The target is a DUF4388 domain-containing protein from unclassified Nitrospirota, possibly a single domain of it.

Target sequence: MARIRSFADVLRELHEAKKSGQLFVLVLESSEDLIRIYLKNGEIYYVSYGSATGQDALDIVEYYTFDNATFVEGSTPPAGVVASNFQTEKFISLMAKADKKVRVP

Starting nanobody, numbered sequentially along the chain: DVQLVESGGGLVNPGGSLRLSCAASGRSISTHVMGWFRQAPGKEREFVVAIVFGVPFNDAVSLEGRFTISRDNAKNTVYLQINSLRPEDTAVYYCASSGPSPTVKVGDPSSYDYWGQGTLVTVSS

All structures and binding effects here are predicted by computer, not measured.

Relative to the starting design, our first reference, would K105Y in the binder's CDR3 loop be expected to raise or lower binding?

Result: Lower it, most likely. Lysine rests against target E73, while tyrosine keeps that contact and hydrogen-bonds to target K19 and E73. However, binder T103 loses touch with E73, and removing a positive charge beside a glutamate may cost more than the new bonds repay.

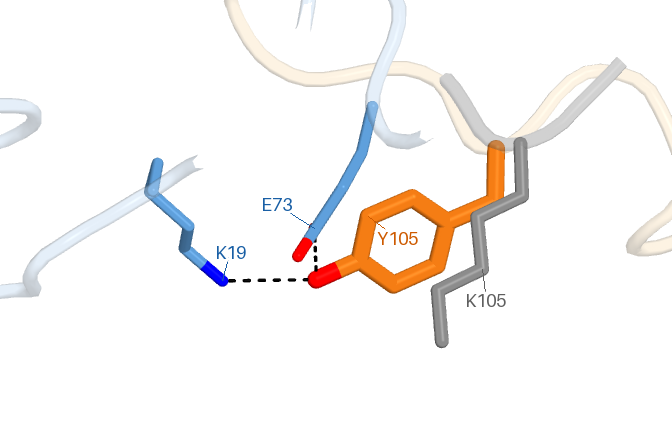
K105Y with target K19 and E73, showing the old side chain in gray, the new one in orange and target residues in blue. In every panel, a dashed line is a polar contact in that particular model; the text goes by what most predictions agree on, which may be fewer bonds.

Would T103V, in CDR3, strengthen the binder's modelled grip?

Result: No, predicted binding stays roughly where it was. Threonine and valine have similar shapes and both lie against target F71 and E73, so the hydroxyl seems dispensable. The reference stays.

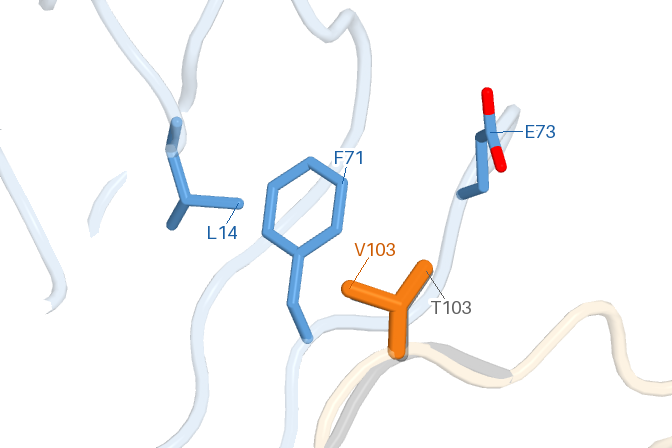
T103V with target L14, F71 and E73.

Would P100A, in CDR3, be a predicted step backward?

Result: No, more like standing still. Both residues only graze target P105, and proline's rigid ring appears unnecessary here. The mutation is not kept.

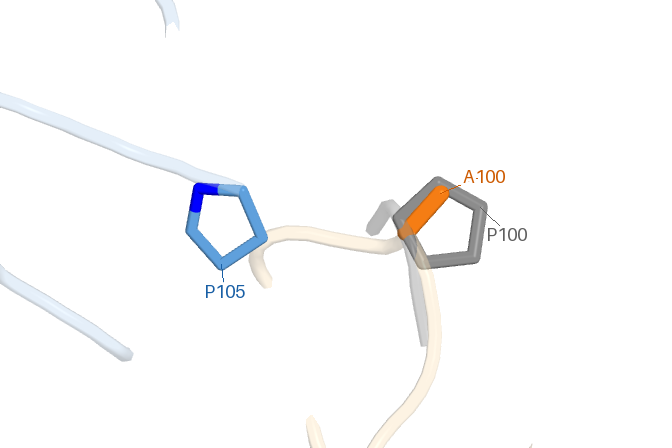
P100A beside target P105.

Is the CDR2 variant F53S expected to bind less well than the reference?

Result: Yes, far less well. The phenylalanine nestles among target F24, L26, N68, A69 and T70, whereas the serine variant cannot be placed reliably. A small polar side chain probably leaves this largely hydrophobic patch uncovered.

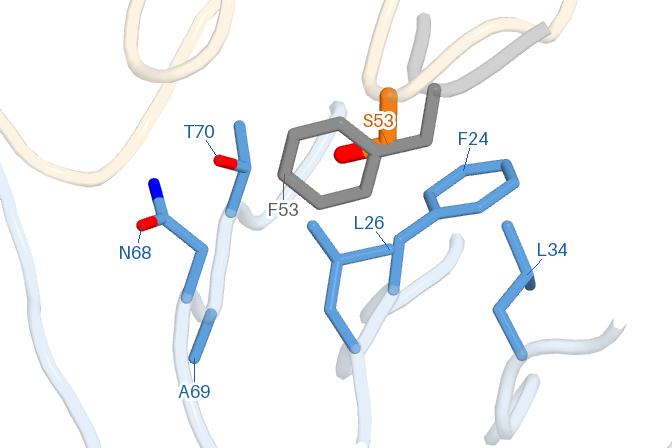
F53S with target F24, L26, L34, N68, A69 and T70.

Suppose G99N were introduced into CDR3. What would happen to predicted binding?

Result: It would probably weaken. Asparagine presses against target P105, which glycine only brushes, and binder V106 settles onto target V72. These added contacts do not explain the loss; perhaps the loop needs glycine's backbone freedom.

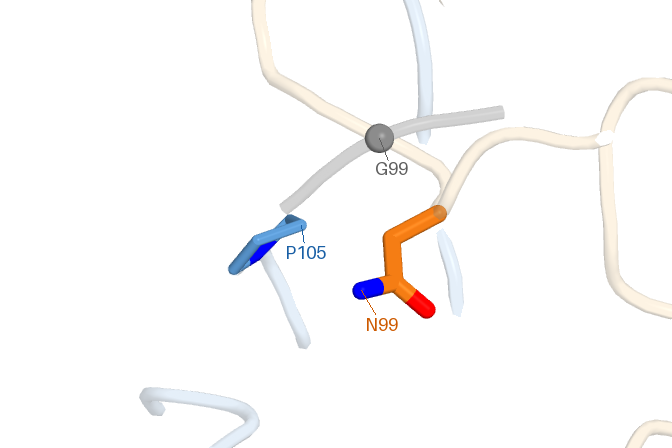
G99N near target P105, with the old binder laid onto the new pose.

What do V52R in CDR2 and V104Y in CDR3 together do to the modelled interaction?

Result: They loosen it greatly. In the reference, binder V52 touches target F24 and V72, and binder V104 forms backbone hydrogen bonds with target F71 and E73. The variant has no dependable pose. Burying arginine or accommodating a bulky tyrosine could be the problem, but the effects cannot be separated.

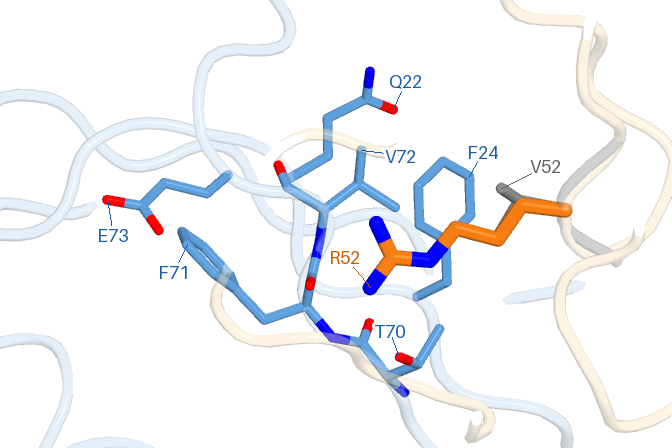
V52R with target Q22, F24 and T70 through E73, with the variant laid onto the earlier design's pose.

Would S101A, in CDR3, be expected to raise or lower binding?

Result: Neither; it would likely leave binding unchanged. Serine and alanine both skim target P105, suggesting that the hydroxyl contributes little. The starting design remains the reference.

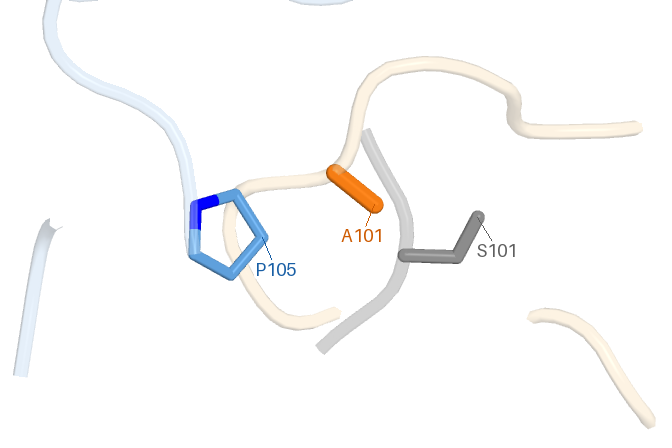
S101A beside target P105.

Would F53Q in CDR2, combined with V106M in CDR3, strengthen the modelled grip?

Result: No, the predicted grip weakens sharply. The variant's placement is uncertain, so its contacts cannot be read. Binder V106 hardly reaches target V72 in the reference, whereas F53 covers the patch around target F24 and L26. Given F53S, losing the ring is the likelier cause, though neither mutation is tested alone.

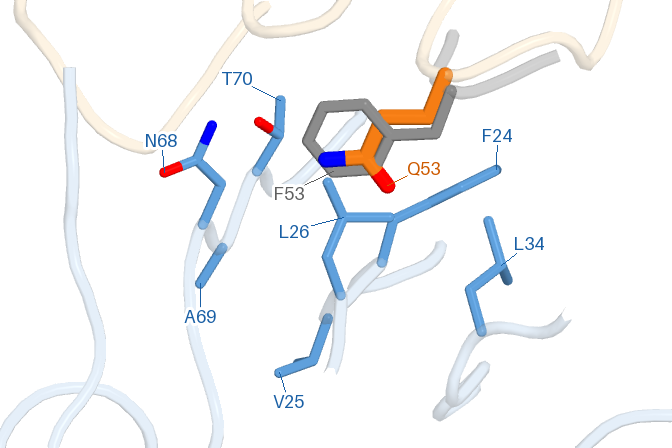
F53Q with target F24, V25, L26, L34, N68, A69 and T70.

Would G99T, in CDR3, be a predicted step backward?

Result: Yes, computed binding worsens. Threonine, like glycine, scarcely meets target P105, and binder T103 loses contact with target F71. Together with G99N, this suggests that a side chain here disturbs the loop.

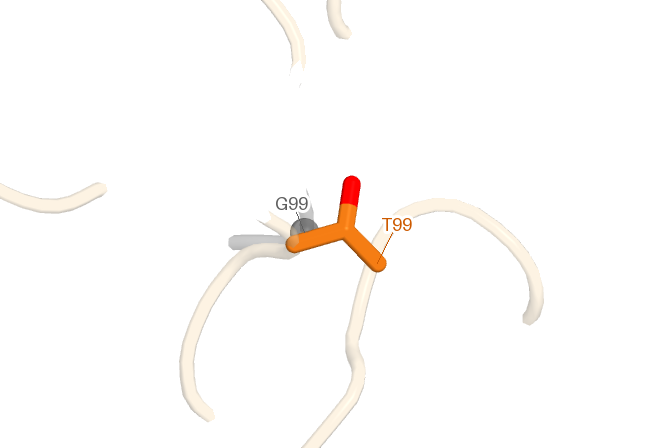
G99T, with no target residue close enough to be drawn.

Is the CDR3 variant carrying T103V and V104N expected to bind less well than the reference?

Result: Yes, less well. Position 103 still touches target F71 and E73, and N104 keeps its backbone bonds to them while adding a hydrogen bond to target T70. Binder K105 gains a salt bridge with E73, and binder V106 meets target V72, so the contacts do not explain the decline. Since T103V alone is neutral, suspicion falls on asparagine, which suits an extended strand less well than valine.

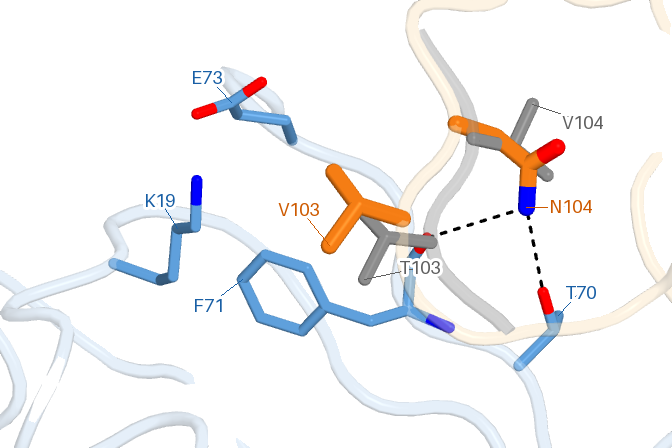
V104N and T103V with target K19, T70, F71 and E73.

Suppose G54R were introduced into CDR2. What would happen to predicted binding?

Result: It would likely improve. Glycine makes no lasting contact, but arginine lies along target E32 and hydrogen-bonds to the backbone of target S31 and E32. A long, positively charged side chain plausibly suits this acidic loop. Binder V52 also trades target F24 for T70, and binder V106 rests on target V72. This variant becomes the reference.

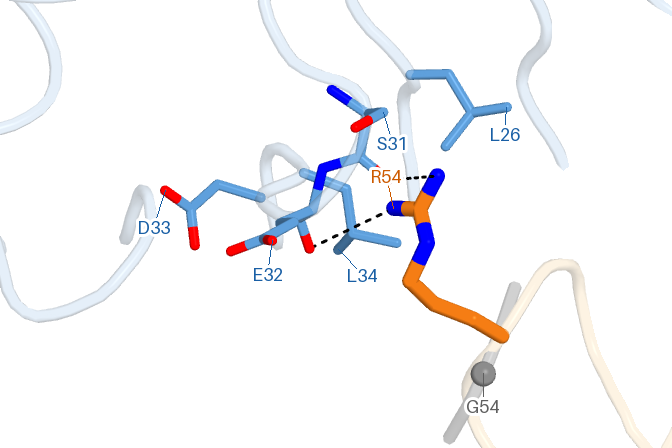
G54R with target L26, S31, E32, D33 and L34.

What do V52Q in CDR2 and K105Y in CDR3 together do to the modelled interaction?

Result: They loosen it greatly. Binder V52 contacts target T70 and V72 in the reference, and K105 contacts target E73, but the variant yields no trustworthy pose. K105Y is already unfavorable in the starting design, and a polar glutamine in valine's place may compound that.

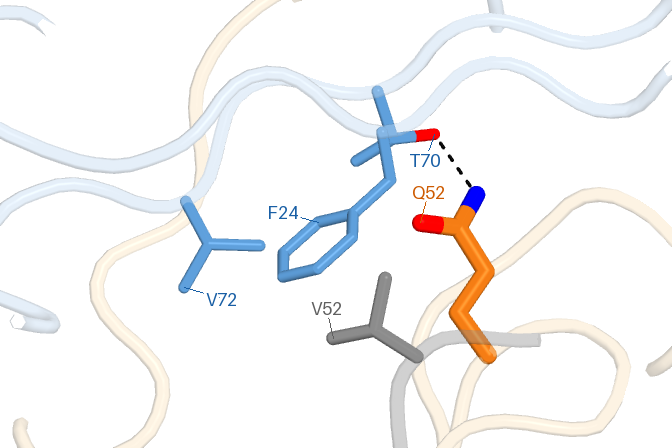
V52Q with target F24, T70 and V72.

Relative to the reference, would P102F in CDR3 be expected to raise or lower binding?

Result: Raise it, most likely. Proline touches target V104 and forms a backbone hydrogen bond with target F71. Phenylalanine preserves both, packs against F71 and reaches V10, E13 and L14 on the target's helix, apparently filling a mostly hydrophobic pocket. Binder V52 also regains target F24. The reference now carries G54R and P102F.

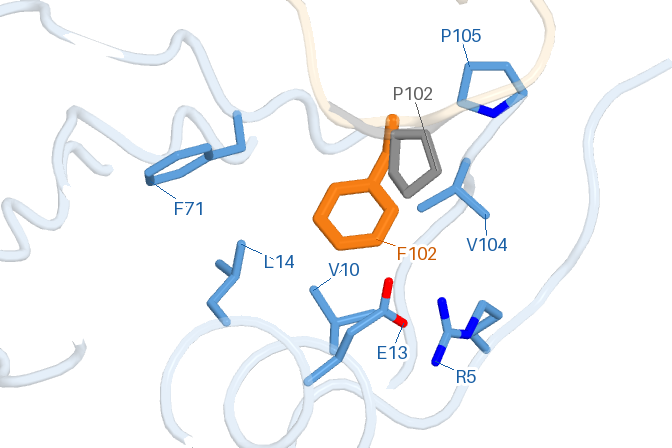
P102F with target R5, V10, E13, L14, F71, V104 and P105.

Would V55I, in CDR2, strengthen the modelled grip?

Result: No, predicted binding stays about level. Isoleucine keeps valine's contact with target F24 and extends to target L34, but binder V52 loses F24, perhaps offsetting the gain. The reference is unchanged.

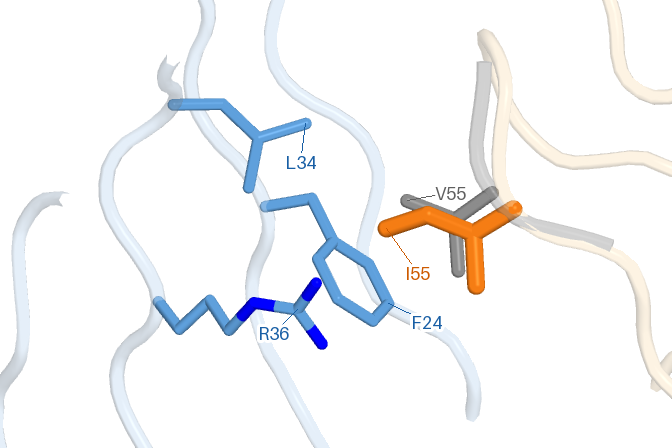
V55I with target F24, L34 and R36.

Would V106L, in CDR3, be a predicted step backward?

Result: No, more like standing still. Both hydrophobic side chains sit against target V72, while binder F57 loses its contact there. The extra bulk seems to buy nothing, and valine stays.

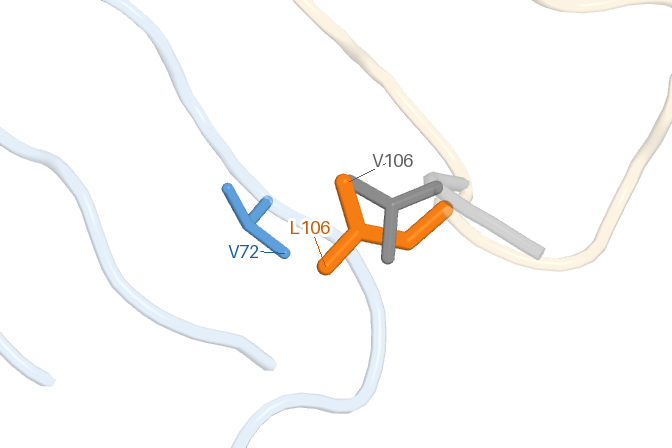
V106L beside target V72.

Is the CDR1 variant V33Y expected to bind less well than the reference?

Result: Yes, far less well. Both residues only brush target T70, but contacts shift elsewhere. Binder R54 loses its bond to the backbone of target E32, F102 trades target E13 for L23, and V55 gains target L34 and R36. Valine may help position the binding loops in a way tyrosine cannot.

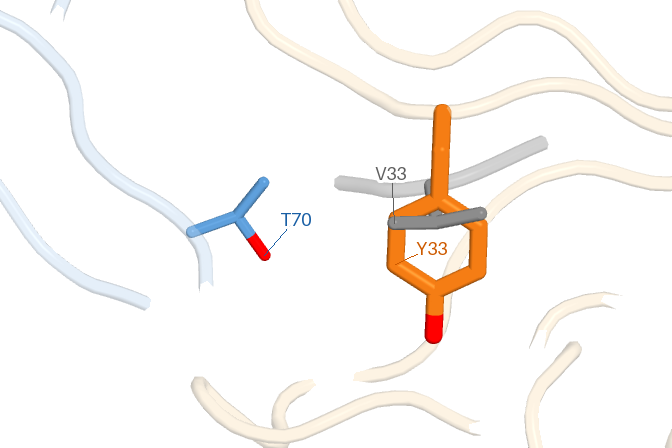
V33Y beside target T70.

Suppose F53W in CDR2 and T103F in CDR3 were introduced together. What would happen to predicted binding?

Result: It would probably weaken. Tryptophan keeps most of phenylalanine's contacts but loses target L34. F103 adds target L14 and K19 to F71 and E73. Meanwhile, binder F102 leaves target E13 and L14 for L23, A69 and a bond to the backbone at T70, and binder V52 loses T70. Neighboring rings may be competing for L14, although neither mutation can be blamed alone.

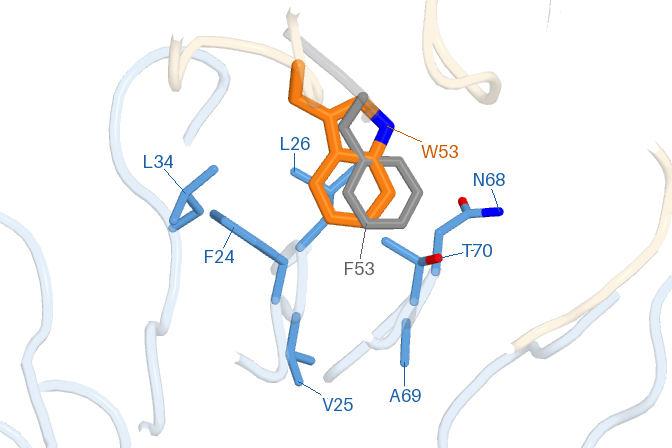
F53W with target F24, V25, L26, L34, N68, A69 and T70.

What does V33N, in CDR1, do to the modelled interaction?

Result: It loosens it. Valine's faint contact with target T70 disappears, and binder V52, F102 and T103 lose target F24, E13 and F71, respectively. New contacts with target L23, S75 and P105 apparently do not compensate. As with V33Y, the effect looks indirect, suggesting that a compact hydrophobic residue here supports the loops.

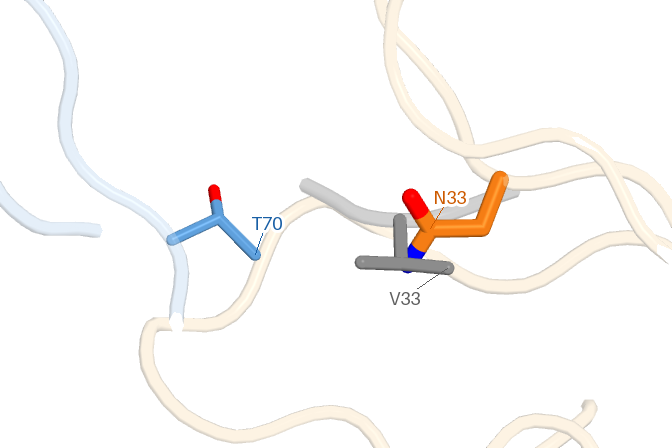
V33N beside target T70.

Would V55I in CDR2 together with T103V in CDR3 be expected to raise or lower binding?

Result: Raise it, most likely. I55 adds target L34 to its contact with F24, V103 keeps threonine's contacts with target F71 and E73, and binder V52 loses F24. Each mutation is neutral alone, although T103V is tested singly only in the starting design. The contacts do not explain the joint benefit; small hydrophobic gains may add up. Both mutations are kept.

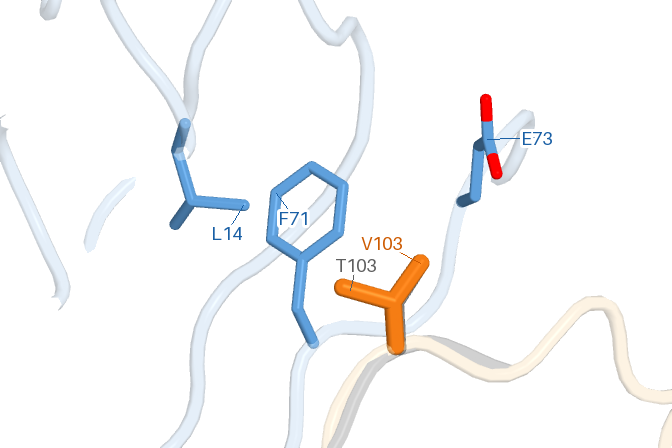
T103V with target L14, F71 and E73.

This last variant is the best overall. It carries G54R, V55I, P102F and T103V, has a confidently modelled interface and is predicted to bind far better than the start.

Final sequence: DVQLVESGGGLVNPGGSLRLSCAASGRSISTHVMGWFRQAPGKEREFVVAIVFRIPFNDAVSLEGRFTISRDNAKNTVYLQINSLRPEDTAVYYCASSGPSFVVKVGDPSSYDYWGQGTLVTVSS

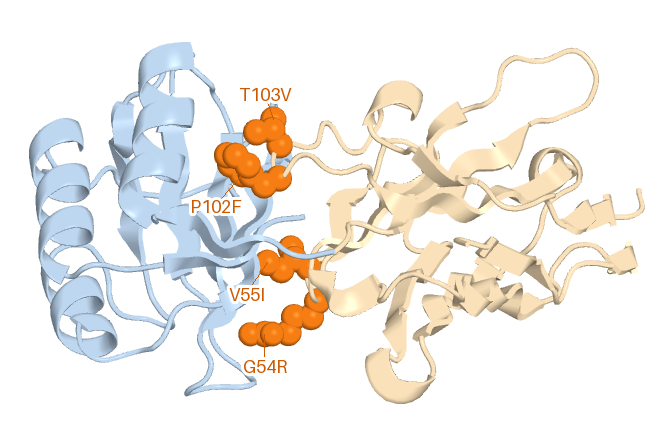
The whole final complex, with the target in pale blue, the binder in pale orange and side chains that differ from the start as orange spheres.

The predictions favor a binder that covers two hydrophobic areas and pairs with a target strand. In CDR2, they favor phenylalanine at 53 against target F24, L26 and N68 through T70, flanked by V52, I55 and F57, with arginine at 54 reaching the backbone of target S31 through D33. In CDR3, they favor phenylalanine at 102 among target V10, E13, L14, F71 and V104. Backbone bonds from binder 102 and 104 hold the target's F71–E73 strand, with valines at 103 and 104 and lysine at 105 beside target E73.

Binder positions 100 and 101 tolerate alanine, and 106 tolerates leucine. The predictions argue against replacing binder G99 or V33 despite their scant contacts, against polar residues at 53 and against tyrosine at 105. Less certainly, since these mutations come only in pairs, they discourage polar residues at 52, tyrosine or asparagine at 104, and larger rings at 53 and 103 together.